# Fitting a minibinder to a death-on-curing toxin

Let's start with the surface our binder covers. It belongs to a death-on-curing family toxin from a type II toxin-antitoxin system in Pseudomonadota. Helices and adjoining loops present a largely hydrophobic patch, with a few polar and charged side chains mixed in.

Here is the target: MERKLLQSTLARPRQISAYVRAPSIIDMAAAYTAEIVRNHPFIDGNKRTGFMAGVLFLEPNGYRFTASEEDAAQAVLGLAAGTLDEQGYAAFLRANASFL

And here is the starting minibinder, 87 residues long: SEELKRLLDKLIEAAERIANGELVDEESVEAIRELKRQFEGFFEALFDIFEMVIKRAASGEKPTKREREFSKDSAKFLKALKKEYVN

The predicted pose of the binder on its target:
């Protein structure tokens, strides 16, 4: 029982090997928002721009963002103030994004 | 430099067209790719998303409301970048 897919063309029947998981779409969206919100100090409106960048990454990847504007604003403010870390913002997105 | 000024001017125009719901040309796609190369390591998230938006608009896809709003902000950012890095 149990075999992880091996990405090689080995001669034996497939042998499961360690699989390094790529970041999820949600994790990547959160990283986009966090980078813009925290690392672009001369962008006027960097909180709004960072929020939109993350949502724009989600939508073509099959997610629908469903949070209220108020909840989104609070999450982004927490990220900007440092009271919410990137992992916490990813959790916010995960709770507020529906996969089609 | 004059090369950077030209790239930023082209991309400011592209951002403004997308903000107005208009399409852009393939030269806009090349311009964002070149700008990303010149600013390698900086503003990568903003430029990645802007490239995605430009590629859709260059392929004939009508900009969505979120893409238009993002492009308004991108135009403001590019103008600020031009002021900071172009004489």
């Amino acid at each position: 029982m149990e075999r992880k897919l091996l990405q090689s063309t080995l001669a034996r029947p497939r042998q499961i090997s360690a699989y390094v998981r790529a970041p999820s779409i949600i994790d990547m969206a959160a990283a986009y928002t966090a980078e813009i919100v925290r690392n672009h100090p001369f962008i006027d409106g960097n909180k709004r721009t960072g929020f939109m960048a993350g949502v724009l990454f989600l939508e073509p990847n099959g997610y629908r963002f469903t949070a209220s504007e108020e909840d989104a604003a609070q999450a982004v403010l927490g990220l900007a103030a440092g009271t919410l870390d990137e992992q916490g913002y990813a959790a916010f997105l995960r709770a507020n994004a529906s996969f089609l | 430099s004059e090369e950077l000024k030209r790239l930023l001017d082209k991309l400011i125009e592209a951002a403004e067209r997308i903000a107005n719901g208009e399409l852009v040309d393939e030269e806009s796609v090349e311009a964002i790719r070149e700008l990303k190369r010149q600013f390698e390591g900086f503003f990568e998230a903003l430029f990645d998303i802007f490239e995605m938006v430009i590629k859709r608009a260059a392929s004939g896809e009508k900009p969505t409301k979120r893409e238009r709003e993002f492009s308004k902000d991108s135009a403001k950012f590019l103008k600020a970048l031009k002021k900071e890095y172009v004489n």

The binder meets the patch mainly through its third and fourth helices. All the structures and binding outcomes we discuss come from computation, and none has been measured. Each trial alters the current lead, the best design so far, and is compared with it.

## Trial 1: F43Y

We begin in a binder loop, where F43 rests against the target's H40 and F42. Tyrosine here is predicted to be tolerated, with no real gain, so the starting design remains the current lead. Y43 has no stable partner, while binder F70 picks up target M52. Perhaps the two changes offset each other.

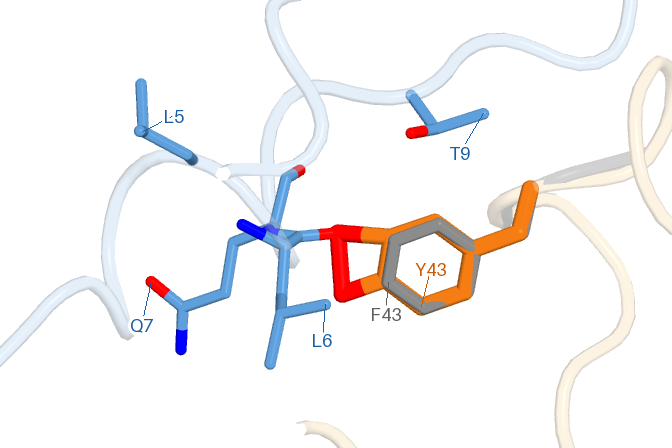
F43Y near target L5, L6, Q7 and T9, with the old binder laid onto the new pose, the old side chain gray, the new one orange and target residues blue. Here and below, any dashes link polar atoms that lie close in one sampled model; some don't hold up in repeat predictions, and the text doesn't count them.

## Trial 2: I49F

In helix 3, binder I49 nestles among the target's Y32, A53, L56 and F57. With phenylalanine, computed binding goes down sharply, and I49 stays. The variant cannot be placed reliably on the target. A rigid ring is probably too bulky for the space that isoleucine fills.

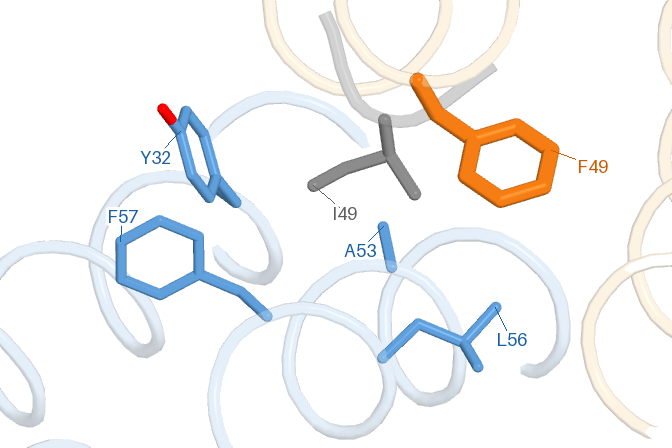
I49F with target Y32, A53, L56 and F57.

## Trial 3: R66L

Over in helix 4, binder R66 lies against target V55 and L56 and forms a salt bridge with target E59. Leucine is predicted to be advantageous, and this variant becomes the current lead. L66 gives up the salt bridge, keeps both hydrophobic partners and adds target M52. A nonpolar fit seems to be worth more here than the charge pair.

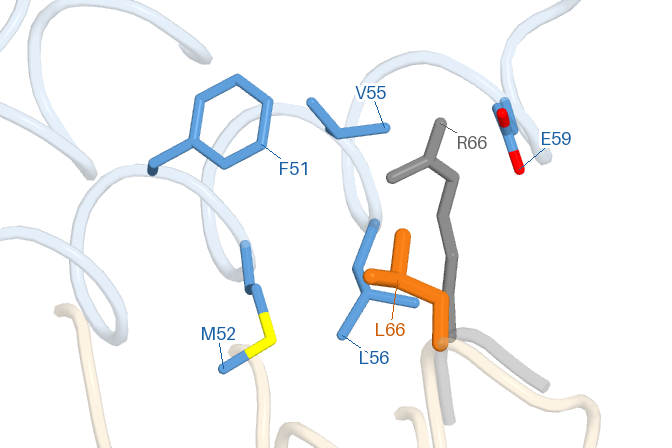
R66L with target F51, M52, V55, L56 and E59.

## Trial 4: F43I, L66G and D73T

Now three substitutions arrive together. In the current lead, binder F43 only grazes target E35, and L66 covers target M52, V55 and L56. Binder D73, in helix 4, pairs with target R48, hydrogen-bonds to target T49 and touches target M52.

Predicted binding is far weaker, and none is kept. No dependable bound arrangement emerges. Glycine removes a hydrophobic side chain and may loosen the helix, while threonine removes a charge, but we cannot separate the causes.

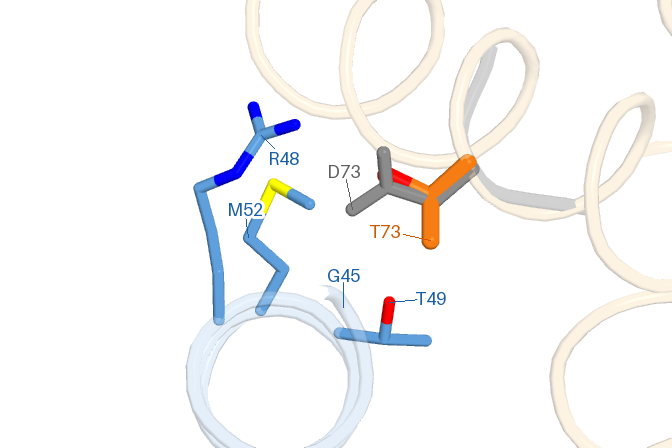
D73T with target G45, R48, T49 and M52, the variant laid onto the earlier design's pose.

## Trial 5: A45H, L46Q and E69W

In helix 3, binder A45 sits against target Y32, E35 and I36, with a backbone hydrogen bond to that glutamate. Its neighbor L46 touches target I36, and E69 in helix 4 touches target M52.

The result is a much poorer predicted binder, so the current lead stands. H45 adds target P13 but loses the hydrogen bond, Q46 only brushes target I36 and T49, and W69 keeps target M52. Binder F77 also leaves target F42. Crowding at 45 and polarity at 46 are both plausible causes.

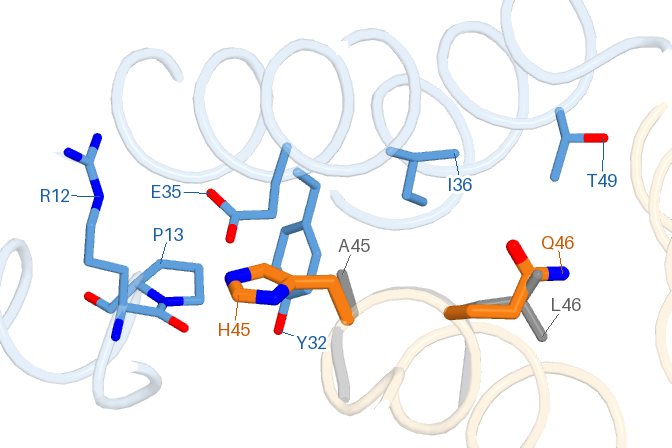
A45H and L46Q with target P13, Y32, E35, I36 and T49, the old binder laid onto the new pose.

## Trial 6: F42D, L46Y and F70Y

The binder's own F42 sits in a loop with no lasting target contact. Binder L46 touches target I36, and F70 in helix 4 lies across target T49, M52, A53 and L56.

Computed binding goes up, and all three substitutions join L66 in the current lead. The binder shifts, and Y46 now reaches target H40, I43 and T49 as well as I36. Y70 keeps the same partners, and D42 remains unengaged. The wider reach of the ring at 46 is a tempting explanation, though no variant isolates it.

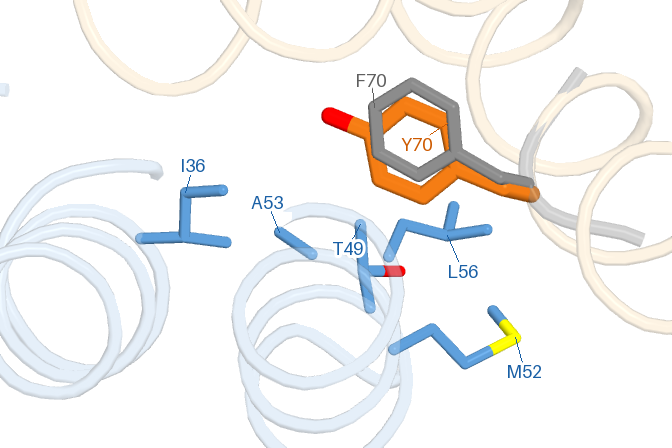
F70Y with target I36, T49, M52, A53 and L56.

## Trial 7: E61G

Binder E61 lies in the loop between helices 3 and 4, without a regular target partner. Glycine leaves predicted binding essentially unchanged and is not carried forward. G61 finds no partner either, and the loop can presumably absorb the extra flexibility.

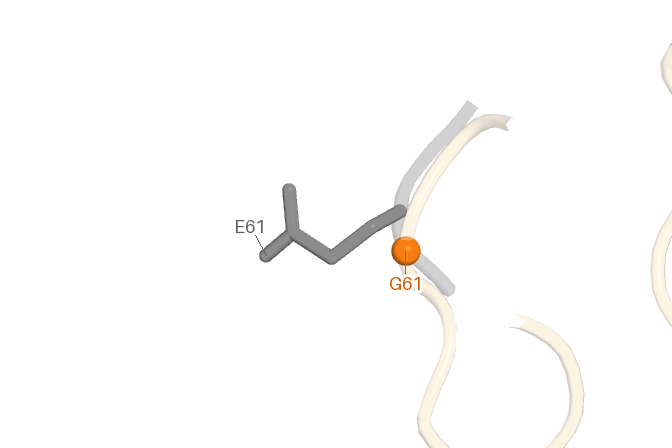
E61G, with no target residue close enough to draw.

## Trial 8: I49A, D73N and F77L

Binder I49 contacts target Y32, A53, L56 and F57, and D73 hydrogen-bonds to target T49. A turn further along helix 4, F77 leans on the target loop at H40, F42 and I43.

Together these substitutions are expected to hurt badly, and we leave them behind. In a shifted pose, A49 reaches only target A53 and L77 just skims target I43, although N73 preserves the hydrogen bond. Binder F43 and E84 both lose target F42. The likely problem is that smaller side chains leave hydrophobic surface uncovered.

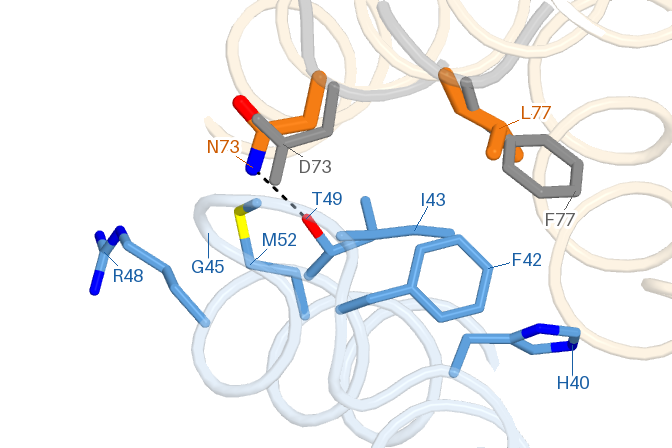
D73N and F77L with target H40, F42, I43, R48, T49 and M52.

## Trial 9: F43H, K76Y and E84W

All three positions face that same target loop. Binder F43 meets target H40 and F42, while in helix 4, K76 grazes target I43 and E84 rests on target F42.

The combination is predicted to be severely damaging and is dropped. Y76 settles against target I43, but H43 only brushes target E35, and W84 scarcely reaches target F42. A looser hold on that phenylalanine may outweigh the added packing.

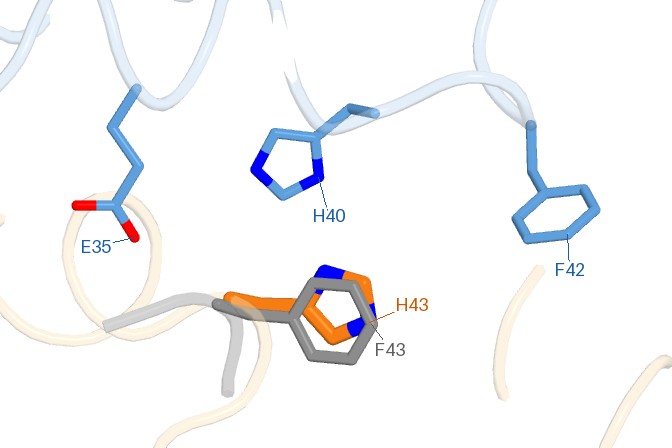
F43H with target E35, H40 and F42.

## Trial 10: E84L

Here binder E84, which lies against target F42, changes alone. Leucine makes a poorer predicted binder, so glutamate stays. L84 has no persistent target contact. Glutamate's longer side chain may reach the ring where a branched one cannot, even though leucine is more hydrophobic.

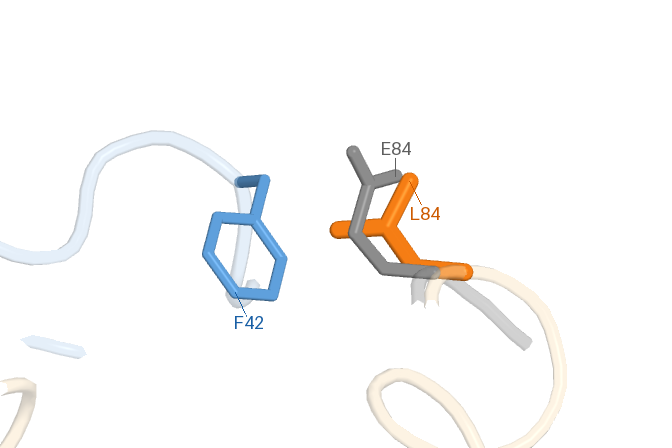
E84L with target F42.

## Trial 11: Y70M

Binder Y70 spans target T49, M52, A53 and L56. With methionine, predicted binding is much weaker, and the current lead keeps its tyrosine. M70 loses target T49 but holds the rest. Nearby, binder E69 stops packing against target M52, as does binder D73 against target T49. This suggests that the ring both fills space and helps seat its neighbors.

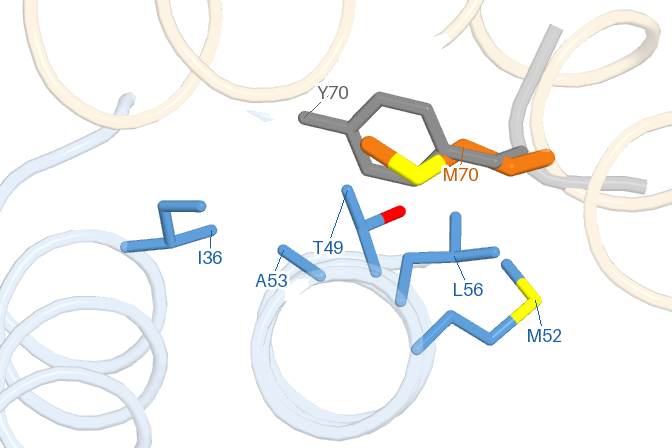
Y70M with target I36, T49, M52, A53 and L56.

## Trial 12: A45W, L66V and E84I

Binder A45 is tucked against target Y32, E35 and I36, L66 covers target M52, V55 and L56, and E84 meets target F42. Computed binding goes down steeply, and nothing is retained. The variant has no trustworthy placement, so we have no new contacts to read. Tryptophan may be too large for 45, and valine and isoleucine are less suited to helices than the residues they replace.

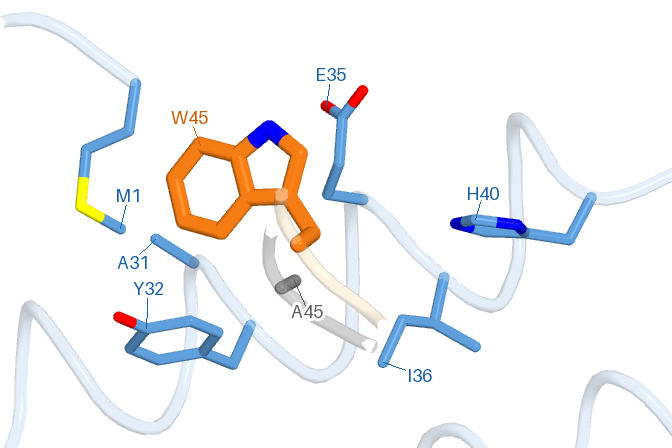
A45W with target A31, Y32, E35, I36 and H40.

## Trial 13: F43Y

This substitution returns in a different background, with binder F43 again on target H40 and F42. It is predicted to be tolerated but brings no clear benefit, so F43 remains. The pose moves, Y43 meets target P41, and binder Y46 loses target I43. Apparently either ring serves, despite having different contacts.

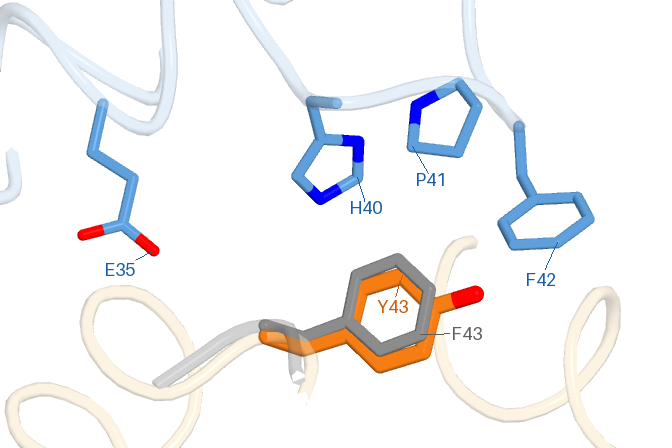
F43Y with target E35, H40, P41 and F42.

## Trial 14: A45R, M52V and E69Q

We return to binder A45, beside target Y32, E35 and I36. The binder's own M52, in helix 3, touches target F57. Binder E69 forms a salt bridge with target R48 and rests on the target's M52.

This set is expected to hurt greatly, and the current lead holds. R45 gains a salt bridge to target E35 but loses target I36 and the backbone hydrogen bond. V52 disengages, and Q69 keeps its packing without the charge pair. Binder D73 no longer packs against target T49, and binder K76 approaches target R48, positive near positive. The new salt bridge probably cannot repay those costs.

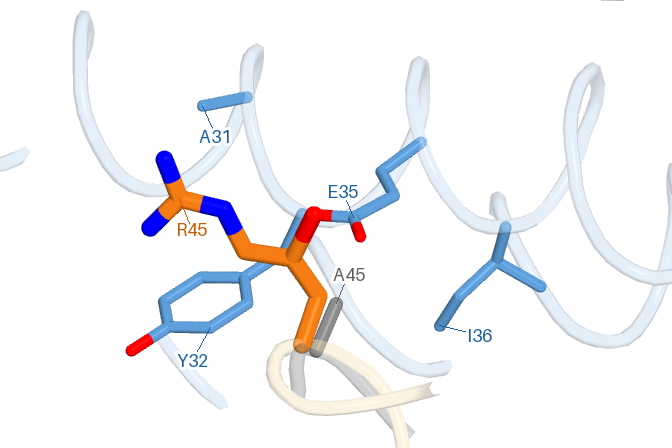
A45R with target A31, Y32, E35 and I36.

## Trial 15: E44R, L66V and L81N

Binder E44, in helix 3, makes a backbone hydrogen bond to target E35. In helix 4, L66 contacts target M52, V55 and L56, and L81 contacts target F42.

Predicted binding is weaker, so these are set aside. R44 only grazes target E35, V66 misses target V55, and N81 has no stable partner. As the binder shifts, its E67 gains target L56, but its F43, Y46 and D73 each lose packing. Thinner hydrophobic coverage along helix 4 may contribute to the decline.

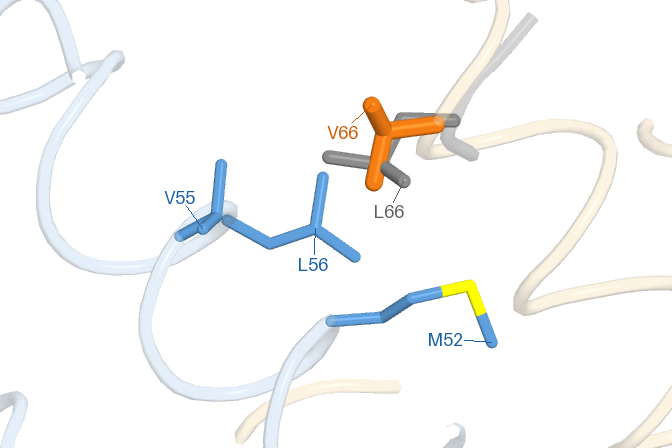
L66V with target M52, V55 and L56.

## Trial 16: E27K

Binder E27, in helix 2, has no sustained contact with the target. Reversing its charge leaves computed binding about level, and the current lead is unchanged. K27 is equally unengaged, probably too distant for its charge to matter.

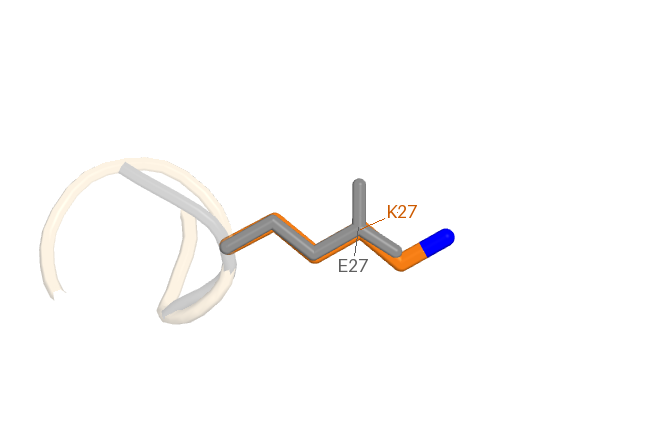
E27K, with no target residue within drawing range.

## Trial 17: S74M

Binder S74 sits in helix 4 but has no regular target partner. Methionine is predicted to be tolerated, without improvement, and is not adopted. M74 gains no lasting contact, suggesting that it points away from the interface. Binder Y46 loses target I43 at little apparent cost.

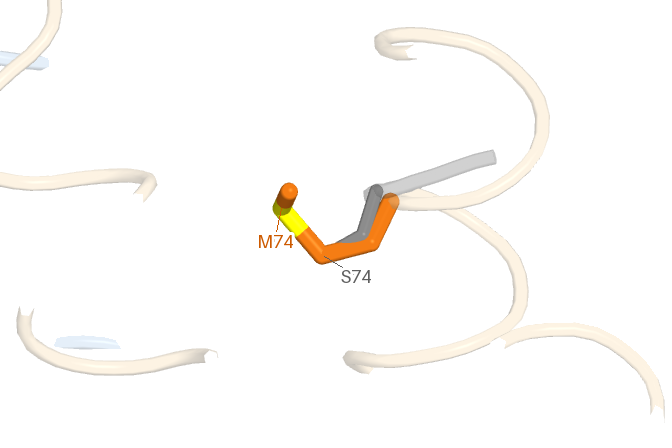
S74M, with no target residue near enough to show.

## What this target wants from a binder

The best design overall comes from trial 6. It carries F42D, L46Y, R66L and F70Y, and its predicted binding is far stronger than the starting design's.

Here is its sequence: SEELKRLLDKLIEAAERIANGELVDEESVEAIRELKRQFEGDFEAYFDIFEMVIKRAASGEKPTKLEREYSKDSAKFLKALKKEYVN

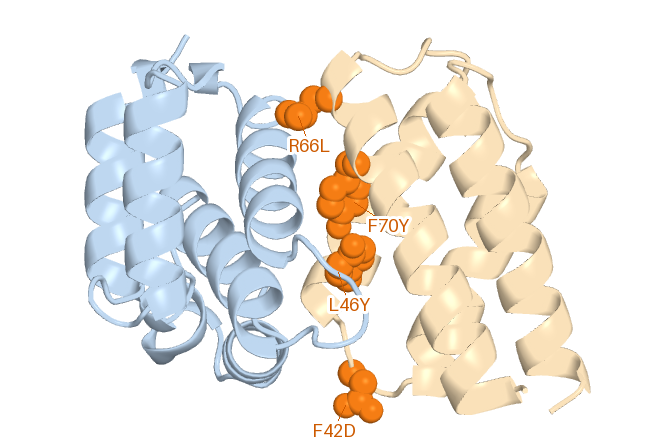
The whole final complex, with the target pale blue, the binder pale orange and the side chains that differ from the start as orange spheres.

The predictions favor two binder helices laying well-sized hydrophobic side chains across the patch. Single substitutions give the clearest evidence: isoleucine over phenylalanine at 49, leucine over arginine at 66, and tyrosine over methionine at 70. Grouped substitutions point more tentatively to a small residue at 45, tyrosine at 46, and F77 and L81 against the target loop.

The favored design also keeps polar contacts, with binder D48 to target Y32, binder E69 to target R48, binder D73 to target T49, and backbone hydrogen bonds from binder 44 and 45 to target E35. At binder 84, glutamate is preferred to leucine.

The predictions argue against crowding binder positions 45 and 49, or shrinking the side chains that cover hydrophobic surface. They show little to gain from the substitutions tried at 27, 61 and 74, which do not engage the target.